The starting design was a 92-residue minibinder that sat with its fourth strand paired along a strand of its target, a CdiI immunity protein domain-containing protein from Gammaproteobacteria. All structures and binding outcomes here were computed predictions, not measurements.

Target sequence: MANLVLVIDGLKIGTLSSPTYIPSFMNSLESLLVEEIYFCEKMDKDLFHEIIREGKLENENIFTLEETFDDFMKRCIRDRENFYFYFKLYEEHFFSYENITVNTPMIKIVSINKFVEFLNELKSYFQ

Starting binder: MKKTKEEKKKEFEEAIEEVKKILEENGFEYEIKKEETENVIELEIKIRDKNGEKFSYHTVAKLGDEGPYPIFNLNDSGDEKILKKIKKRLSQ

Binder residues P68, P70, F72 and L74 formed a ladder of backbone hydrogen bonds with target N3, V5, V7 and D9. The F72 side chain lay against a largely hydrophobic target patch including F118, L122, Y125 and F126, with L74 next door against I8, V110, K114, F115 and F118. Just past the strand, binder D76 and S77 hydrogen-bonded to target D9, and D76 also reached S111. Around the rim, binder E42, E80 and K87 formed salt bridges with target K12, K114 and E121, respectively.

Each candidate was made from, and compared with, the best design up to that point, called the parent.

## Candidate 1: N73L and D76Y

With N73L and D76Y, the binder was predicted to bind more loosely. N73 had only grazed the target, whereas D76 had hydrogen-bonded to target D9 and S111 and rested against V110 and K114. The candidate could not be placed reliably, leaving no new contacts to inspect. A bulky tyrosine may have disrupted that polar loop, but neither substitution was tried alone.

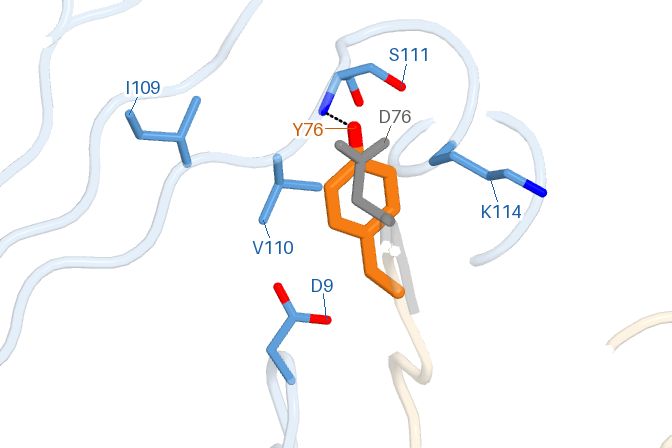
D76Y near target D9, V110, S111 and K114, with the old side chain gray, the new one orange and target residues blue. These views use one predicted model apiece and draw its polar contacts as dashes; the discussion ignores those that don't recur across predictions.

## Candidate 2: N75Y

Following N75Y, the binder was expected to bind less tightly. N75, in the loop after strand 4, had merely brushed target D9 and K114, yet with tyrosine there no dependable binding arrangement emerged. Perhaps the large ring disturbed the loop between binder L74 and D76, though the old contacts did not explain the loss.

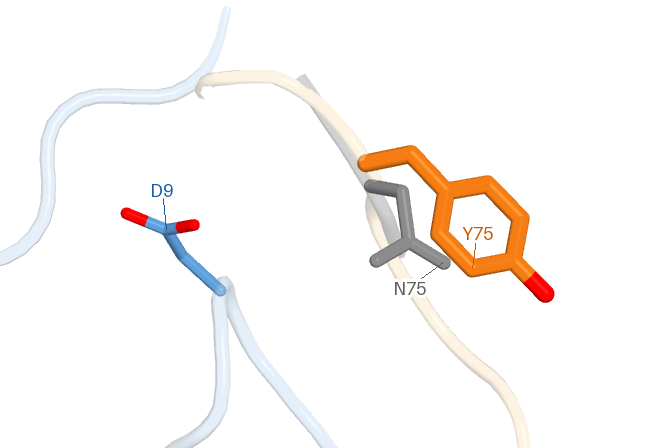
N75Y beside target D9.

## Candidate 3: V40Y

Against the parent, V40Y gave stronger predicted binding. V40, on strand 2, had made no lasting contact with the target, while Y40 rested against target L16. The longer aromatic side chain probably spanned a gap that valine could not, covering a hydrophobic spot beside the paired strands. V40Y was carried forward.

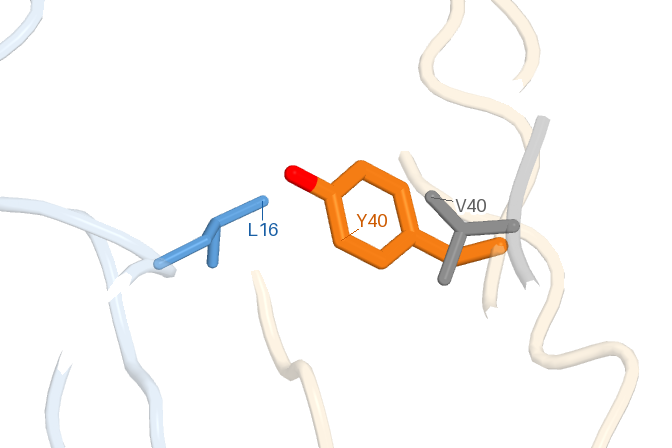
V40Y beside target L16.

## Candidate 4: N75S and D76N

When N75S and D76N were made, modelled binding was worse. S75 gained a hydrogen bond to target D9. N76 kept its contacts with target V110 and the S111 backbone, but lost those with D9, K114 and the S111 side chain. Binder S77 also let go of target D9, and binder P68 of target A2. Removing the like-charge pairing with D9 apparently did not make up for the thinner hydrogen-bond network, although the two substitutions could not be separated.

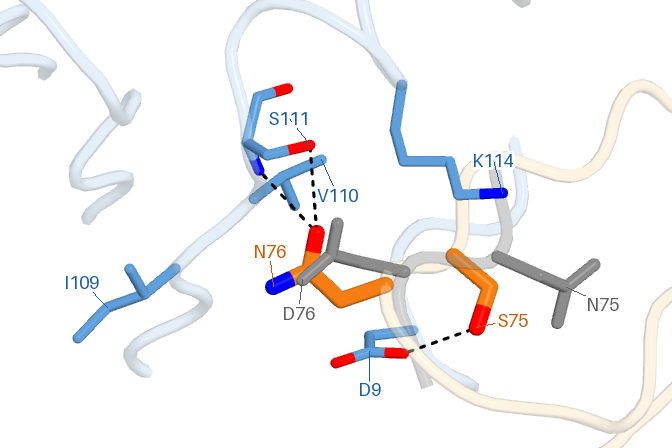
N75S and D76N near target D9, V110, S111 and K114.

## Candidate 5: Y40A

With Y40A, the binder was predicted to bind far more loosely. Alanine no longer reached target L16. Binder K33 also lost a salt bridge it made to target E98 in the parent, and binder P68 came away from target A2 and N3. New contacts from binder Y69 to target A2 and binder I71 to target V7 did not compensate. As with valine, a short side chain seemed to leave this flank unsupported.

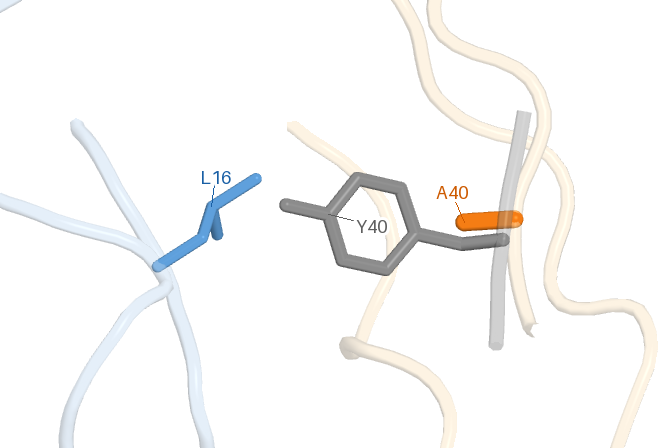
Y40A beside target L16.

## Candidate 6: E35V and L74F

Following E35V and L74F, the binder was expected to bind much less tightly. On strand 1, V35 removed a negative charge near target E98 and made no stable contact. F74 kept leucine's backbone bonds and packing partners. Elsewhere, binder K33, H58 and P68 lost contact with target E98, K12 and A2, respectively. The larger ring may have fitted poorly and shifted the binder, but E35V could also have contributed.

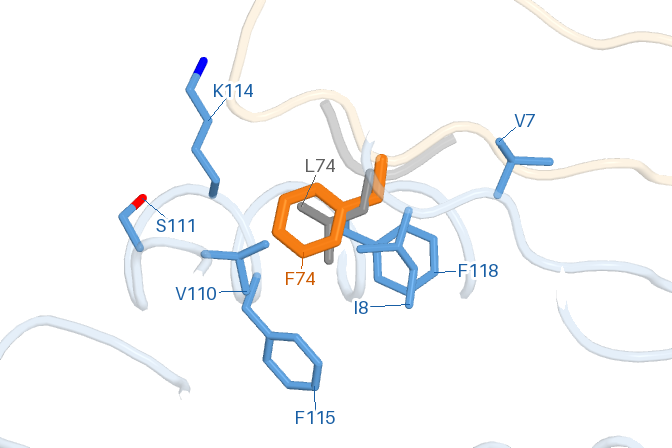
L74F among target I8, V110, K114, F115 and F118.

## Candidate 7: P70A

Compared with the parent, P70A came out stronger in the prediction. On strand 4, P70 had touched target A2, L4 and Y125 and made a backbone bond with V5. A70 kept the Y125 and V5 contacts and added a backbone bond with target N3. Proline has no backbone NH to donate, so replacing it plausibly filled in a missing rung of the ladder. Binder P68 gained another bond to target N3, and binder F72 traded target L6 for L4. P70A was carried forward.

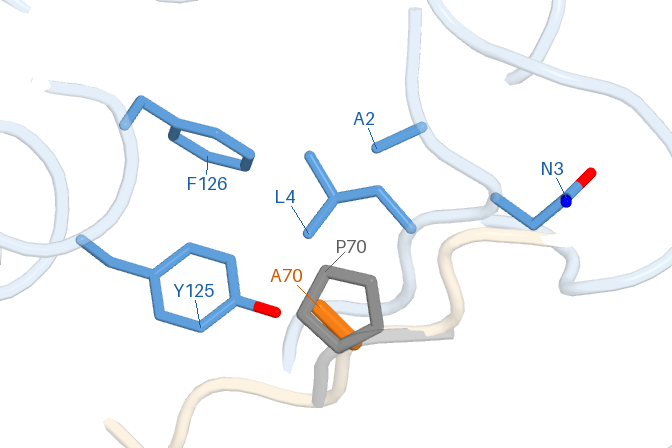
P70A near target A2, N3, L4 and Y125.

## Candidate 8: H58R

When H58R was made, the binder was predicted to bind about equally well. Both residues, on strand 3, lay against target V7 and K12. Arginine put a positive charge near K12, and the bridge from binder K33 to target E98 disappeared, but the preserved packing apparently sufficed. The parent kept H58.

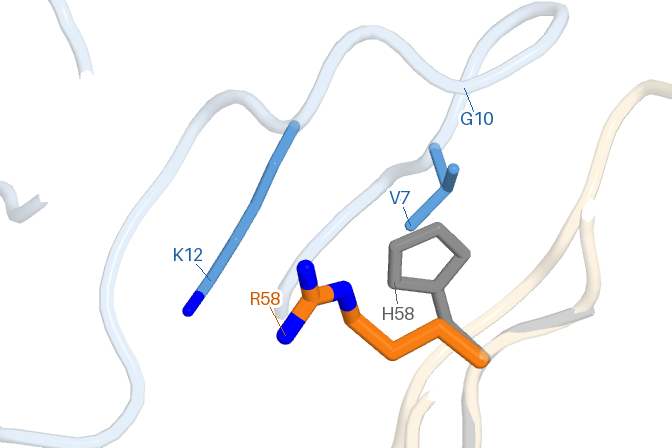
H58R near target V7, G10 and K12.

## Candidate 9: N75H

With N75H, modelled binding was much like the parent's. Histidine skimmed target D9 and K114 just as asparagine had. The loop therefore tolerated a ring smaller than tyrosine's, but gained nothing from it, and N75 stayed.

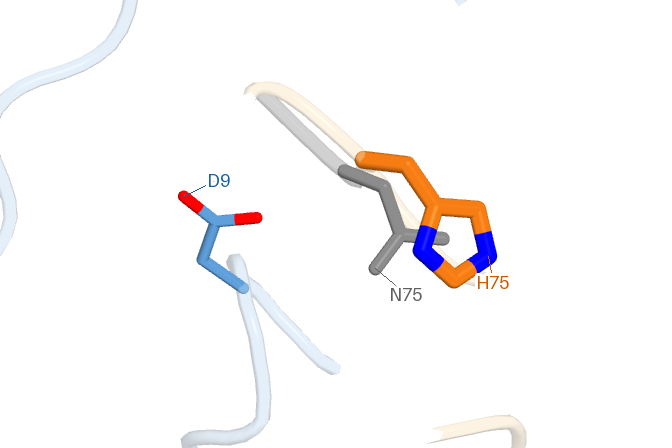
N75H beside target D9.

## Candidate 10: E35D and V60K

Following E35D and V60K, the binder was expected to bind far less tightly. D35 left a negative charge near target E98. On strand 3, V60 had lightly touched target L16, while K60 found no lasting partner, and binder P68 lost a bond to target N3. Placing a charge beside a hydrophobic patch may have been costly, but neither substitution was isolated.

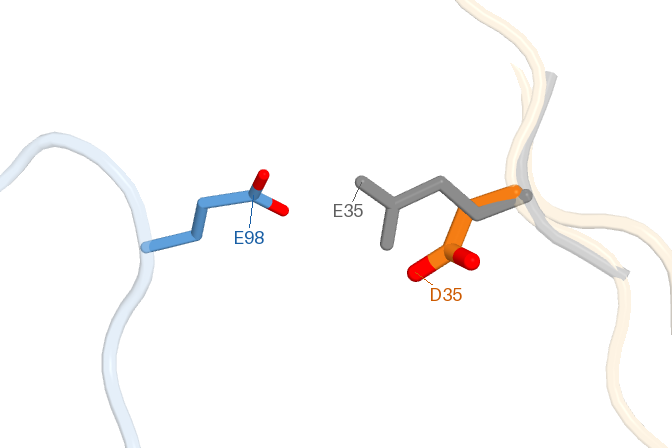
E35D beside target E98.

## Candidate 11: N73M

Against the parent, N73M gave weaker predicted binding. Both side chains only grazed target V7, F118 and E121. The differences appeared in their strand 4 neighbours: I71 lost target L16, and F72 lost target L4 and F118. Methionine may have nudged the strand out of its best fit.

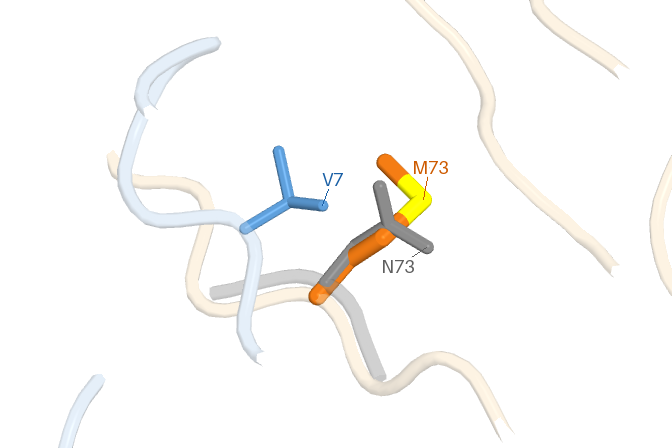
N73M beside target V7.

## Candidate 12: F72V and L74H

When F72V and L74H were made, computed binding was far worse. F72 and L74 had covered the hydrophobic surface between the target's strand and helix, and without them the binder had no trustworthy placement. Valine offers much less surface than phenylalanine, and histidine is more polar than leucine, so together they probably undid the central packing. Their separate costs remained unknown.

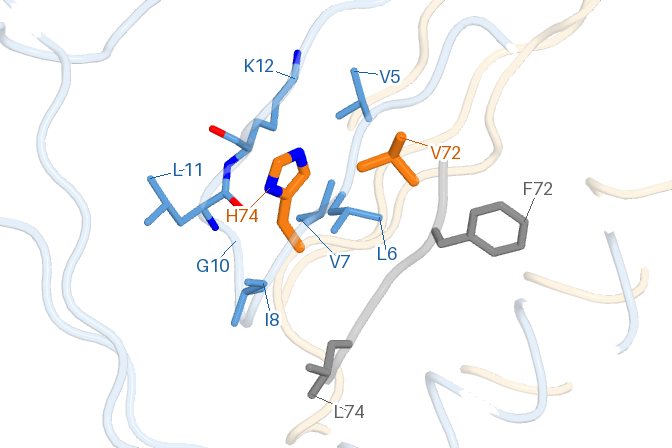
F72V and L74H, laid onto the parent's pose, near target V5, L6, V7 and I8.

## Candidate 13: E80L

With E80L, the binder was predicted to bind about as the parent did. On helix 2, E80 had formed a salt bridge with target K114 while sitting near the like-charged E117. L80 only brushed K114. Losing an attraction and a repulsion together may have roughly cancelled out, and the parent was unchanged.

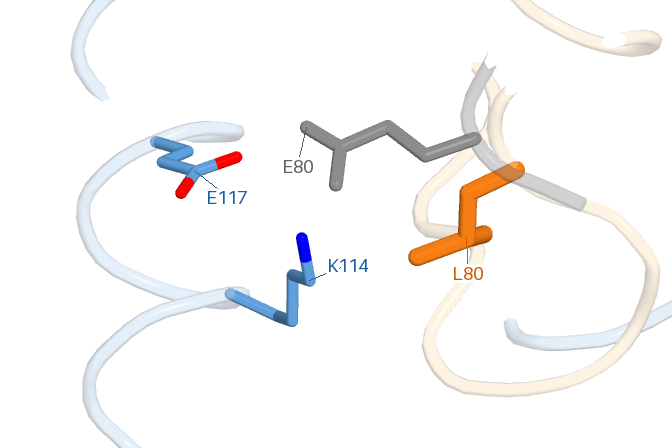
E80L near target K114 and E117.

## Candidate 14: Y57F

Following Y57F, the binder was expected to bind about as tightly as the parent. Neither residue at this strand 3 position made persistent contact with the target, so the hydroxyl presumably mattered little to the interface. Y57 stayed.

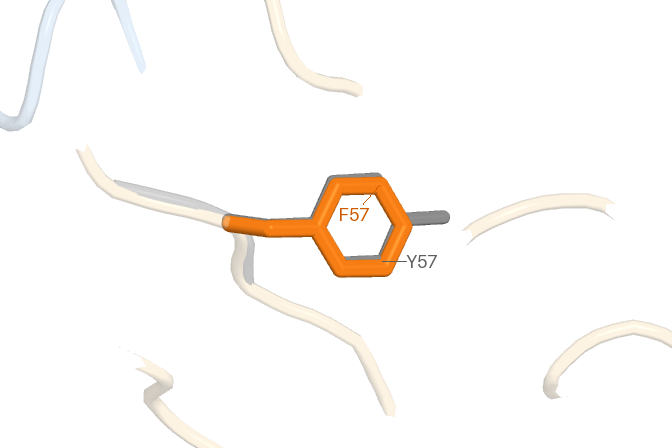
Y57F, with no target residue close enough to be drawn.

## Candidate 15: K62Q and E80L

Compared with the parent, K62Q with E80L gave stronger predicted binding. Position 62, on strand 3, had no regular target contact before or after, and L80 again gave up the bridge to target K114. Binder L74 lost target I8, while binder D76 lost both a hydrogen bond to target S111 and its charge clash with D9. Since E80L alone had been neutral, the gain seemed to need K62Q, by itself or in combination, but the contacts did not show why. Both were carried forward.

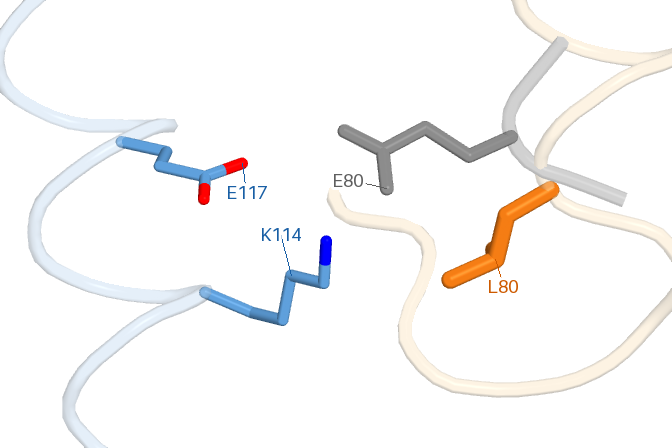
E80L alongside target K114 and E117.

## Candidate 16: E42Y

When E42Y was made, the binder was modelled to bind about equally well. On strand 2, the salt bridge to target K12 became a hydrogen bond to the same lysine. One polar contact apparently stood in for the other, and the parent kept E42.

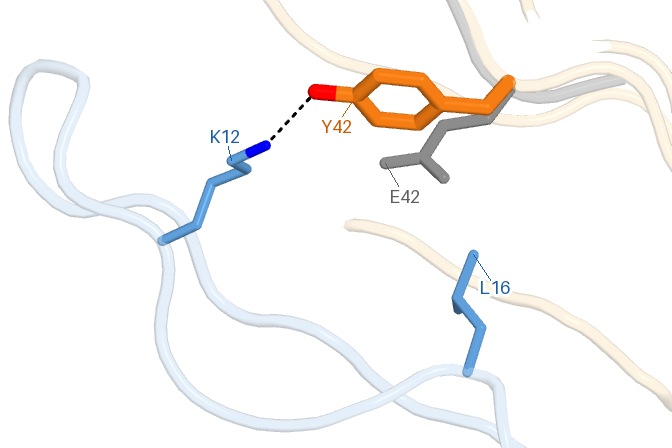
E42Y near target K12 and L16.

## Candidate 17: A70F

With A70F, predicted binding roughly matched the parent's. F70 kept the backbone bonds to target N3 and V5 and the contact with Y125, and also reached A2 and F126. However, binder F72 lost target L4 and E121, so the neighbouring rings may have competed for room. The tie suggested that a free backbone NH mattered more here than side-chain size. A70 stayed.

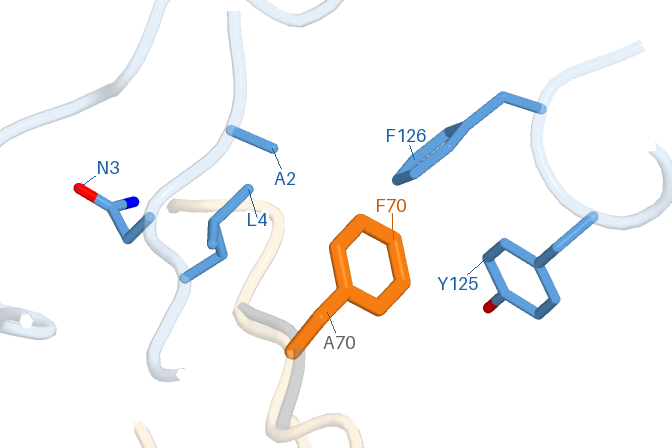
A70F near target A2, N3, L4, Y125 and F126.

## The final design and the target's preferences

The best design was candidate 15, carrying V40Y, K62Q, P70A and E80L. It was predicted to bind far better than the start, and its interface was modelled with confidence.

Final binder: MKKTKEEKKKEFEEAIEEVKKILEENGFEYEIKKEETENYIELEIKIRDKNGEKFSYHTVAQLGDEGPYAIFNLNDSGDLKILKKIKKRLSQ

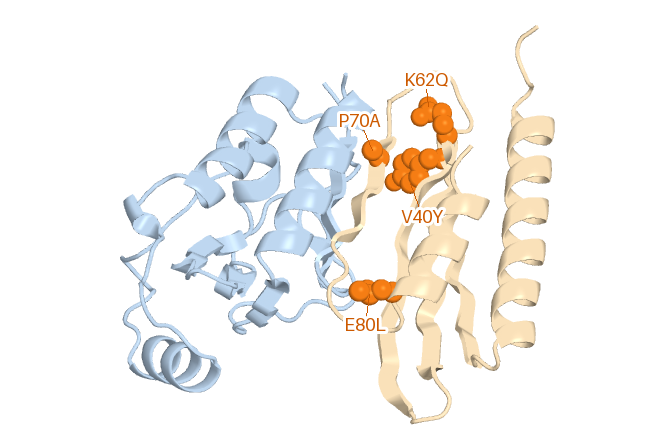
The final complex, with the target pale blue, the binder pale orange and side chains that differ from the start as orange spheres.

The predictions favored a binder strand fully paired with the target from N3 to D9, with a backbone donor at binder position 70, where alanine and phenylalanine both served. They favored the aromatic F72 and aliphatic L74 against the target's hydrophobic helix face, followed by the small polar D76 and S77 at target D9 and S111. On the flank, they favored a side chain at binder position 40 large enough to reach target L16, as tyrosine did. The rim was more forgiving: binder position 42 accepted either polar partner for target K12, position 58 accepted histidine or arginine, and position 80 needed no salt bridge, with L80 and Q62 doing best together.

In the binder, the predictions argued against proline at 70, short side chains at 40, methionine at 73 and tyrosine at 75, even though those last two positions scarcely met the target. With less certainty, because they came in pairs, they also argued against shrinking F72, putting a ring at 74, replacing D76 or placing lysine at 60.